# A minibinder's interface with a Caldivirga transcriptional regulator

The target was a winged helix-turn-helix transcriptional regulator from Caldivirga.

Target sequence: MSILRAVIENNGLTLYRLSRITGLAFSTVFKKTRKLSSRGIIVISKNGKCNSYSATVLGLIICLAKSCLDKEYVAFKLLKVMSASGVGDINELIKVLKAAASLATIRDV

Starting binder, the first reference: SIKMVIETYEEVFKKYKDDEERVYKNIILNIQLAVIISKLFGAMSKESKKILKDFYKKALLKYVKNKDKYKKEFKEELKKL

A model of the two together, with the target as the first chain:
């Protein structure tokens, strides 16, 4: 949960900065970010020397469902991400939200 | 963070300023998303909803020339928020 919080609050973090912000050992952050990425909760991108960590729609929904951050703050981030995705059918967006919310209650963090 | 959402939408609206129907449909989609997110998670204060409503009203006036054509549907959707 602390890694997901840090990724949602901060774009473009390096692994070193994630370790400092979370207070977790370097190896722990490395392992947990790979696991979160493999589960589709975050995306790890590389731009030259720097990793960039961002939350997916699923990651934001998990944070909302678990109250990992201020709910209003995360709700507006989710609104921004879903609006920017270019999905043209509100009914499909509703299905994605409900499916992701169900998954978020099963086992995360 | 409501500021971040507003800034993102203004960039989108500027990009498509010559396609009034696309801008209007984007405004409606945004309202509908905000309603769903608010209902599913109880995640928006009355003050934040007011700020969003004022923004959507301003965006309609600024970017949608034929606003009388869309006014009824816009008011109906905005009321749900």

All structures and outcomes here come from prediction, not from measurement.

## Where helices 1 and 2 meet the target

Variant 1 combined Y9→Q in binder helix 1 with I37→L in helix 2 and was predicted to be beneficial. Q9 kept the tyrosine's hydrogen bond to target S83, and L37 lay against target A75, L78 and L79, as isoleucine had. Leucine's shape may have suited this nonpolar patch better, but neither mutation was tested alone. The variant became the reference.

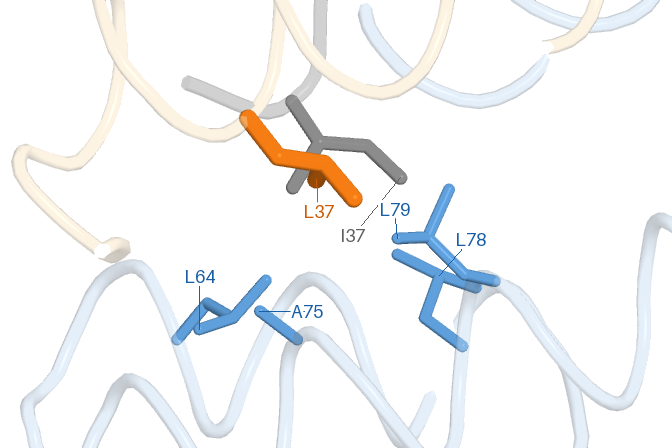
I37→L beside target L64, A75, L78 and L79, with the old side chain gray, the new one orange and target residues blue. These views use one predicted model apiece and draw its polar contacts as dashes; the text goes by what most predictions agree on, which may be fewer bonds.

Variant 2, Y16→S in helix 1, was predicted to be neutral. Neither side chain made lasting contact with the target, which probably explains why the ring was dispensable. The reference kept Y16.

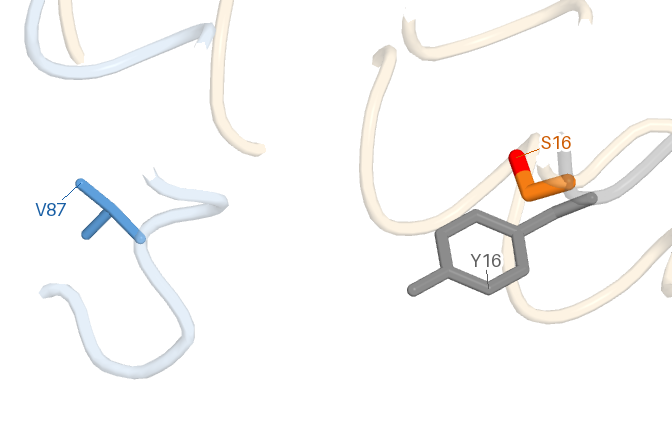
Y16→S, shown with target V87.

The calculation favored variant 3, which paired I2→L in helix 1 with L33→I in helix 2. Position 2 still met target F76, and position 33 still met target L79, M82 and L93, while binder M44 gained contact with F76. Swapping these isomers changes branching but preserves nonpolar character, so one or both may have refined the fit. Both were carried forward.

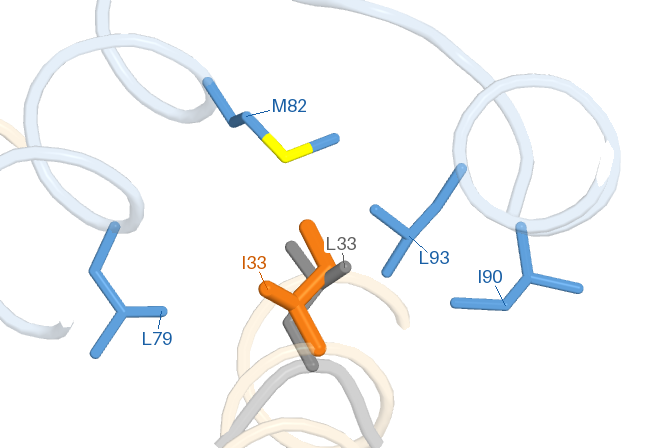
L33→I among target L79, M82, I90 and L93.

## Along helix 2

Variant 4, F41→L at the end of helix 2, was strongly disfavored by the calculation. F41 had nestled against target L64, A65 and L97 and made a backbone hydrogen bond to target K71. Leucine only grazed L64 and K71, suggesting that this patch needed the reach and broad face of the ring. F41 stayed.

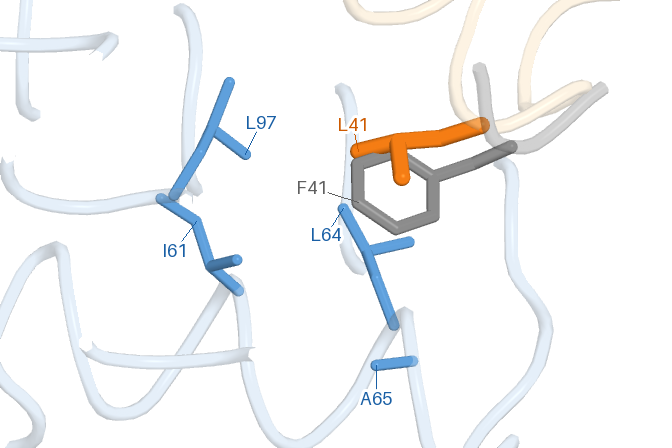
F41→L with target I61, L64, A65 and L97.

Variant 5 joined M4→D in helix 1 to N30→H in helix 2 and was predicted to be deleterious. Aspartate gave up most of methionine's contact with target K80, despite its complementary charge. H30 leaned on target L79 and hydrogen-bonded to target S83, both of which asparagine had only brushed, but binder I36 lost target I90 and L93. The lost packing may have outweighed the new bond. Neither mutation was kept.

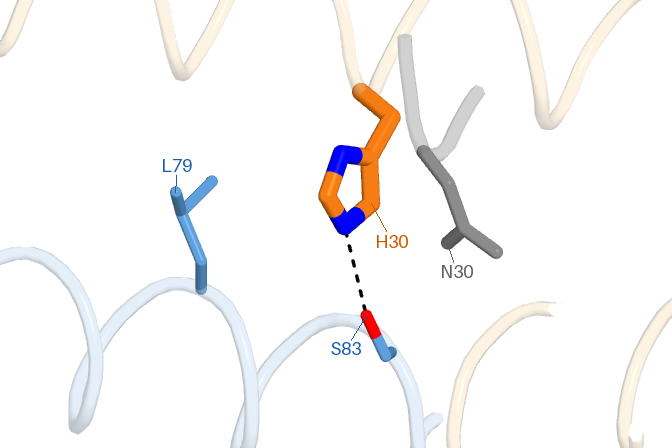
N30→H next to target L79 and S83.

L29→F in helix 2, the only mutation in variant 6, was predicted to be beneficial. Phenylalanine retained leucine's contacts with target G88, D89 and I90 and also reached target M82. The larger ring plausibly covered more of the surface where a target loop runs between helices. This became the reference.

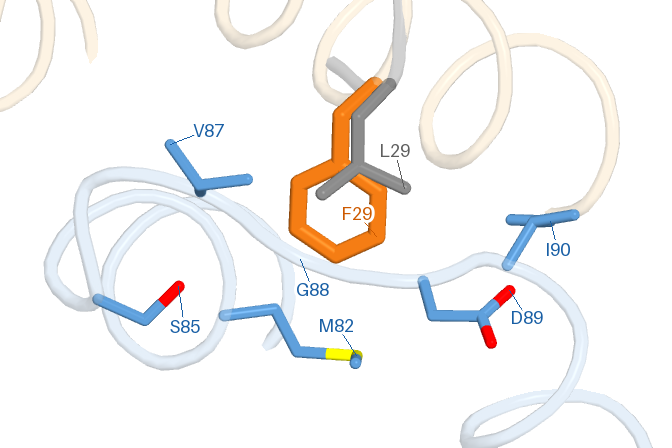
L29→F with target M82, S85, V87, G88, D89 and I90.

Variant 7 repeated F41→L on the new reference and was disfavored by the calculation. The ring's close packing and the backbone hydrogen bond gave way to glancing contacts with target L64, K71 and L97. The penalty was smaller this time, but leucine again seemed unable to fill the site, and F41 remained.

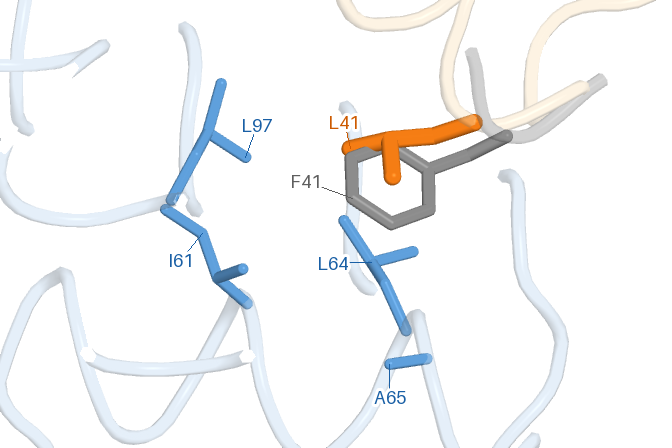
F41→L, again with target I61, L64, A65 and L97.

Variant 8, with I33→Q and L40→F in helix 2, was predicted to be deleterious. Q33 kept target M82 but lost L79 and L93, consistent with a polar amide suiting these leucines poorly. L40 had rested on target L97, whereas F40 found no stable partner, so a larger side chain did not guarantee more contact. Either mutation could have been responsible, and both were dropped.

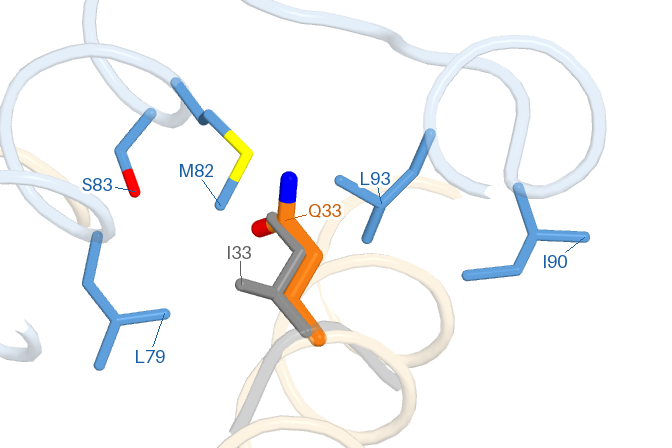
I33→Q among target L79, M82, S83, I90 and L93.

## The surface around target M82 and S83

The calculation strongly disfavored variant 9, V5→W in helix 1 with F29→Y in helix 2. Tryptophan kept valine's contacts with target F76 and L79 and spread onto K80 and S83, while binder T8 and Q9 lost their packing against target A84 and S83, respectively. Y29 traded packing against target M82 for a hydrogen bond to its backbone and added target V87. Crowding by tryptophan or the cost of burying a hydroxyl could explain the result. The reference stood.

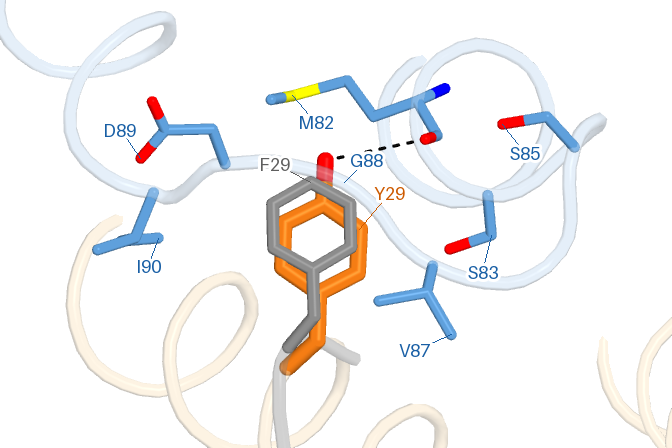
F29→Y with target M82, S83, S85, V87, G88, D89 and I90.

Variant 10 carried Q9→H and L37→F and was predicted to be deleterious. H9 hydrogen-bonded to target S83, against which glutamine had rested. F37 kept target A75 and L78 and added L64, but nearby binder I33 lost target L93. The ring may have disturbed its neighbors, although the contacts did not clearly explain the outcome. Both mutations were discarded.

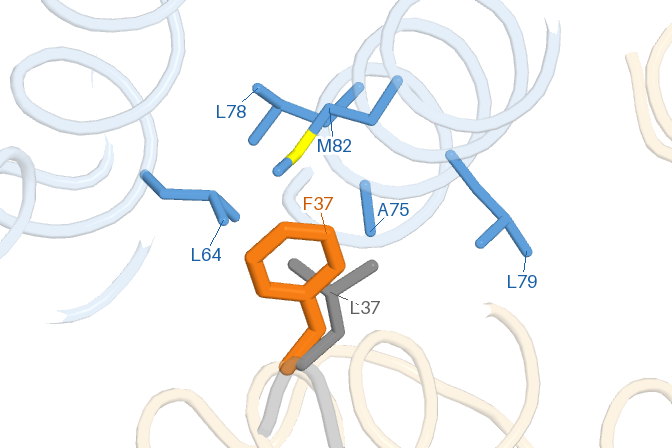
L37→F among target L64, A75, L78, L79 and M82.

For variant 11, T8→Q in helix 1, the prediction was neutral. Glutamine preserved threonine's contacts with target K80 and A84 and added hydrogen bonds to the K80 backbone and to target S83. Such bonds replace others made with water and may have brought little net gain. Binder I33 also lost target L93. T8 was retained.

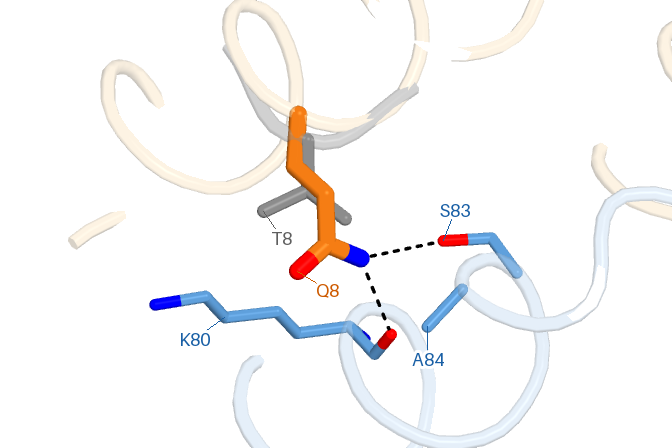
T8→Q beside target K80, S83 and A84.

## The loop after helix 2 and the helical faces

Variant 12 combined S1→N at the binder's N terminus with A43→P in the loop after helix 2, and was predicted to be strongly deleterious. In the reference, S1 had skimmed target F76 and A43 had sat against target K71. The variant could not be placed reliably on the target, so its contacts were unknown. Proline restricts the backbone and may have distorted the loop. The pair was rejected.

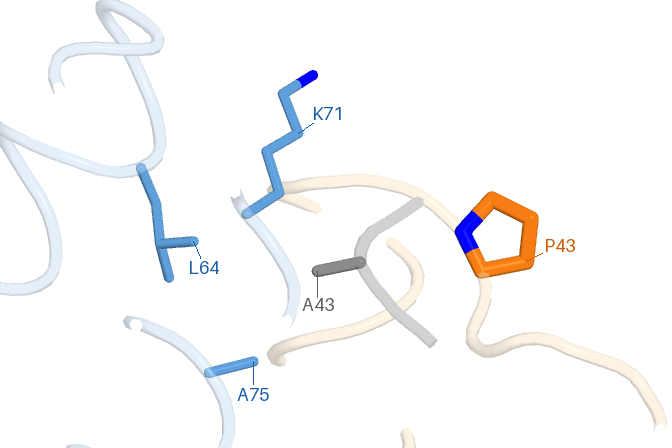
A43→P near target L64, K71 and A75, with the variant overlaid on the reference pose.

Variant 13, S1→N with I33→V, was predicted to be neutral and left the reference unchanged. N1 touched target F76 as lightly as serine had, and V33 kept target L79, M82 and L93, so a smaller branched nonpolar residue appeared adequate. The tolerance of S1→N here pointed to proline as the likelier problem in variant 12.

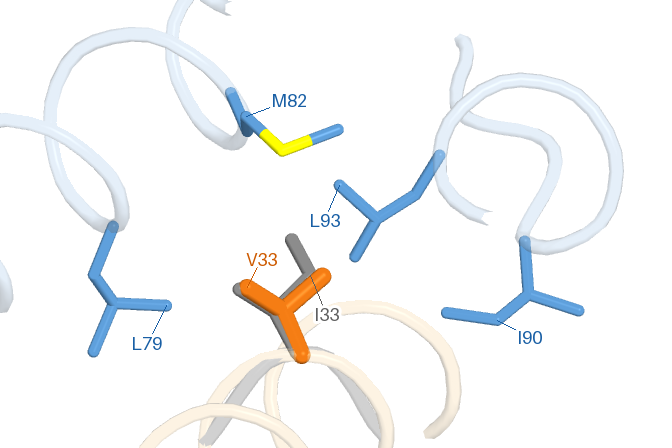
I33→V among target L79, M82, I90 and L93.

A43→L alone, in variant 14, was strongly disfavored by the calculation. Alanine had fitted against target K71, but with leucine no dependable binding arrangement emerged. Since both are nonpolar, limited room was a plausible cause. A43 stayed.

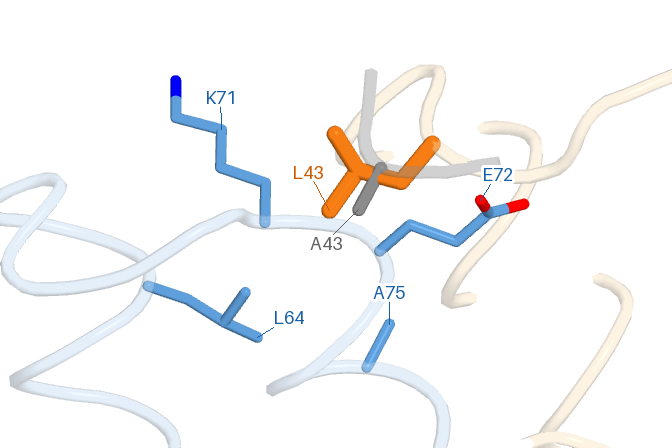
A43→L with target L64, K71, E72 and A75.

Variant 15, V5→I in helix 1 with L52→I in helix 3, was predicted to be deleterious. Position 5 still lay against target F76 and L79, and position 52 still made only marginal contact with L79. These unchanged contacts did not explain the loss, and neither mutation was adopted.

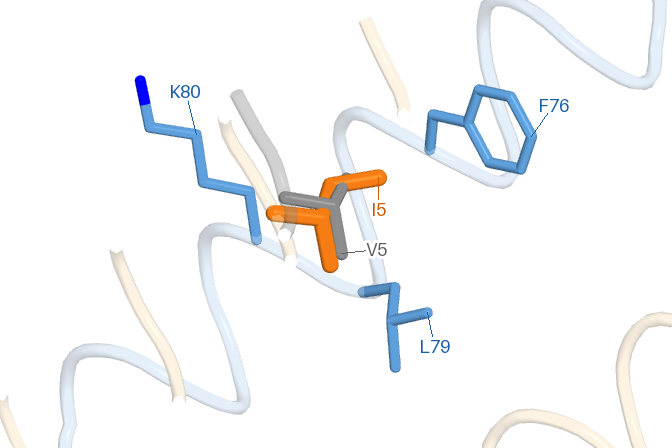
V5→I beside target F76, L79 and K80.

Variant 16, A43→R, was predicted to be strongly deleterious and was set aside. The model gave no trustworthy placement for the binder. Arginine would bring a positive charge near alanine's former partner, target K71, but the similar result with leucine made bulk the simpler inference.

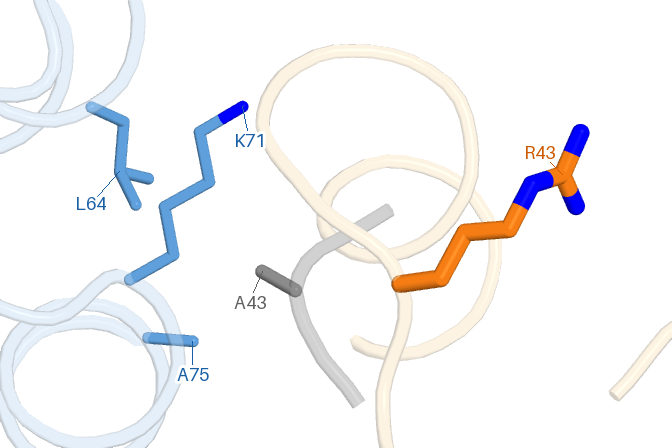
A43→R near target L64, K71 and A75, with the variant overlaid on the reference pose.

The calculation strongly disfavored variant 17, F41→N with A43→T. Its position on the target was uncertain. Asparagine removed the ring that had covered target L64, A65 and L97, while threonine added a branch where alanine had met target K71. Either might have sufficed, and the reference was kept.

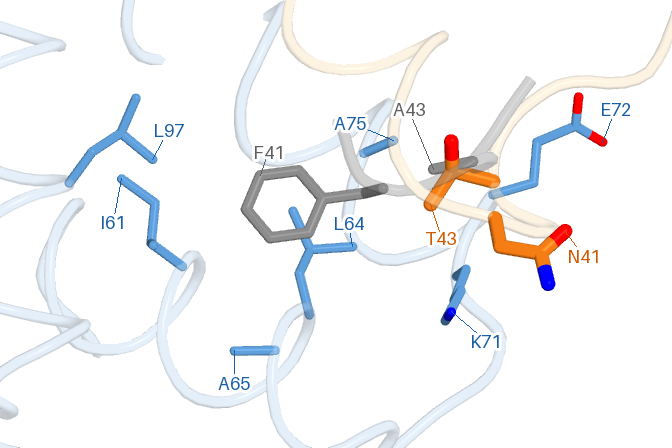
F41→N and A43→T overlaid on the reference pose, with target I61, L64, A65, K71, E72, A75 and L97.

## The interface as a whole

The best design was variant 6, carrying I2→L, Y9→Q, L29→F, L33→I and I37→L. The calculation strongly favored it over the start and modelled its interface with confidence.

Final binder: SLKMVIETQEEVFKKYKDDEERVYKNIIFNIQIAVILSKLFGAMSKESKKILKDFYKKALLKYVKNKDKYKKEFKEELKKL

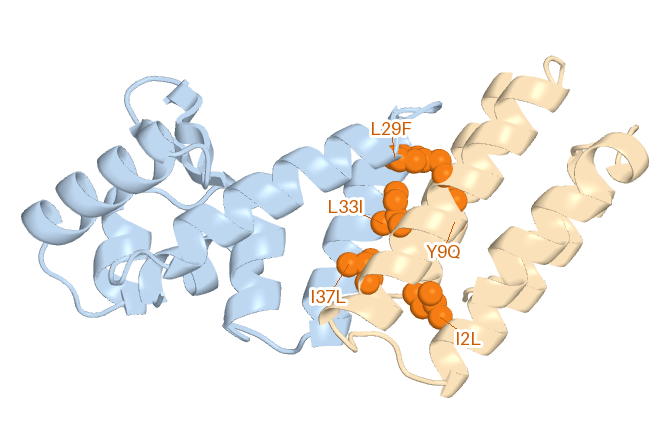
The final complex, with the target pale blue, the binder pale orange and side chains that differ from the start as orange spheres.

The predictions favored a nonpolar face on binder helix 2 with phenylalanine at both ends: F29 against target M82 and G88 to I90, and F41 against target L64, A65 and L97. Single mutations supported phenylalanine over leucine at each. Between them, the preferred side chains were aliphatic, with isoleucine or valine at 33 and leucine at 37 and 40, although that evidence came from paired mutations. In the following loop, the small A43 against target K71 was favored over every replacement tried.

On binder helix 1, L2 and V5 covered target F76, while T8 and Q9 met target K80, S83 and A84. Binder S45 and S48 hydrogen-bonded to target E72, and binder Q32 and I36 contacted target I90, but these positions were never varied.

The predictions argued most clearly against shrinking F41 or enlarging A43. Less directly, they argued against proline at 43, a polar residue at 33, and extra bulk at 5, 37 or 40. Added hydrogen bonds did not by themselves improve predicted binding; what the calculation appeared to favor was nonpolar side chains sized to fit their patches.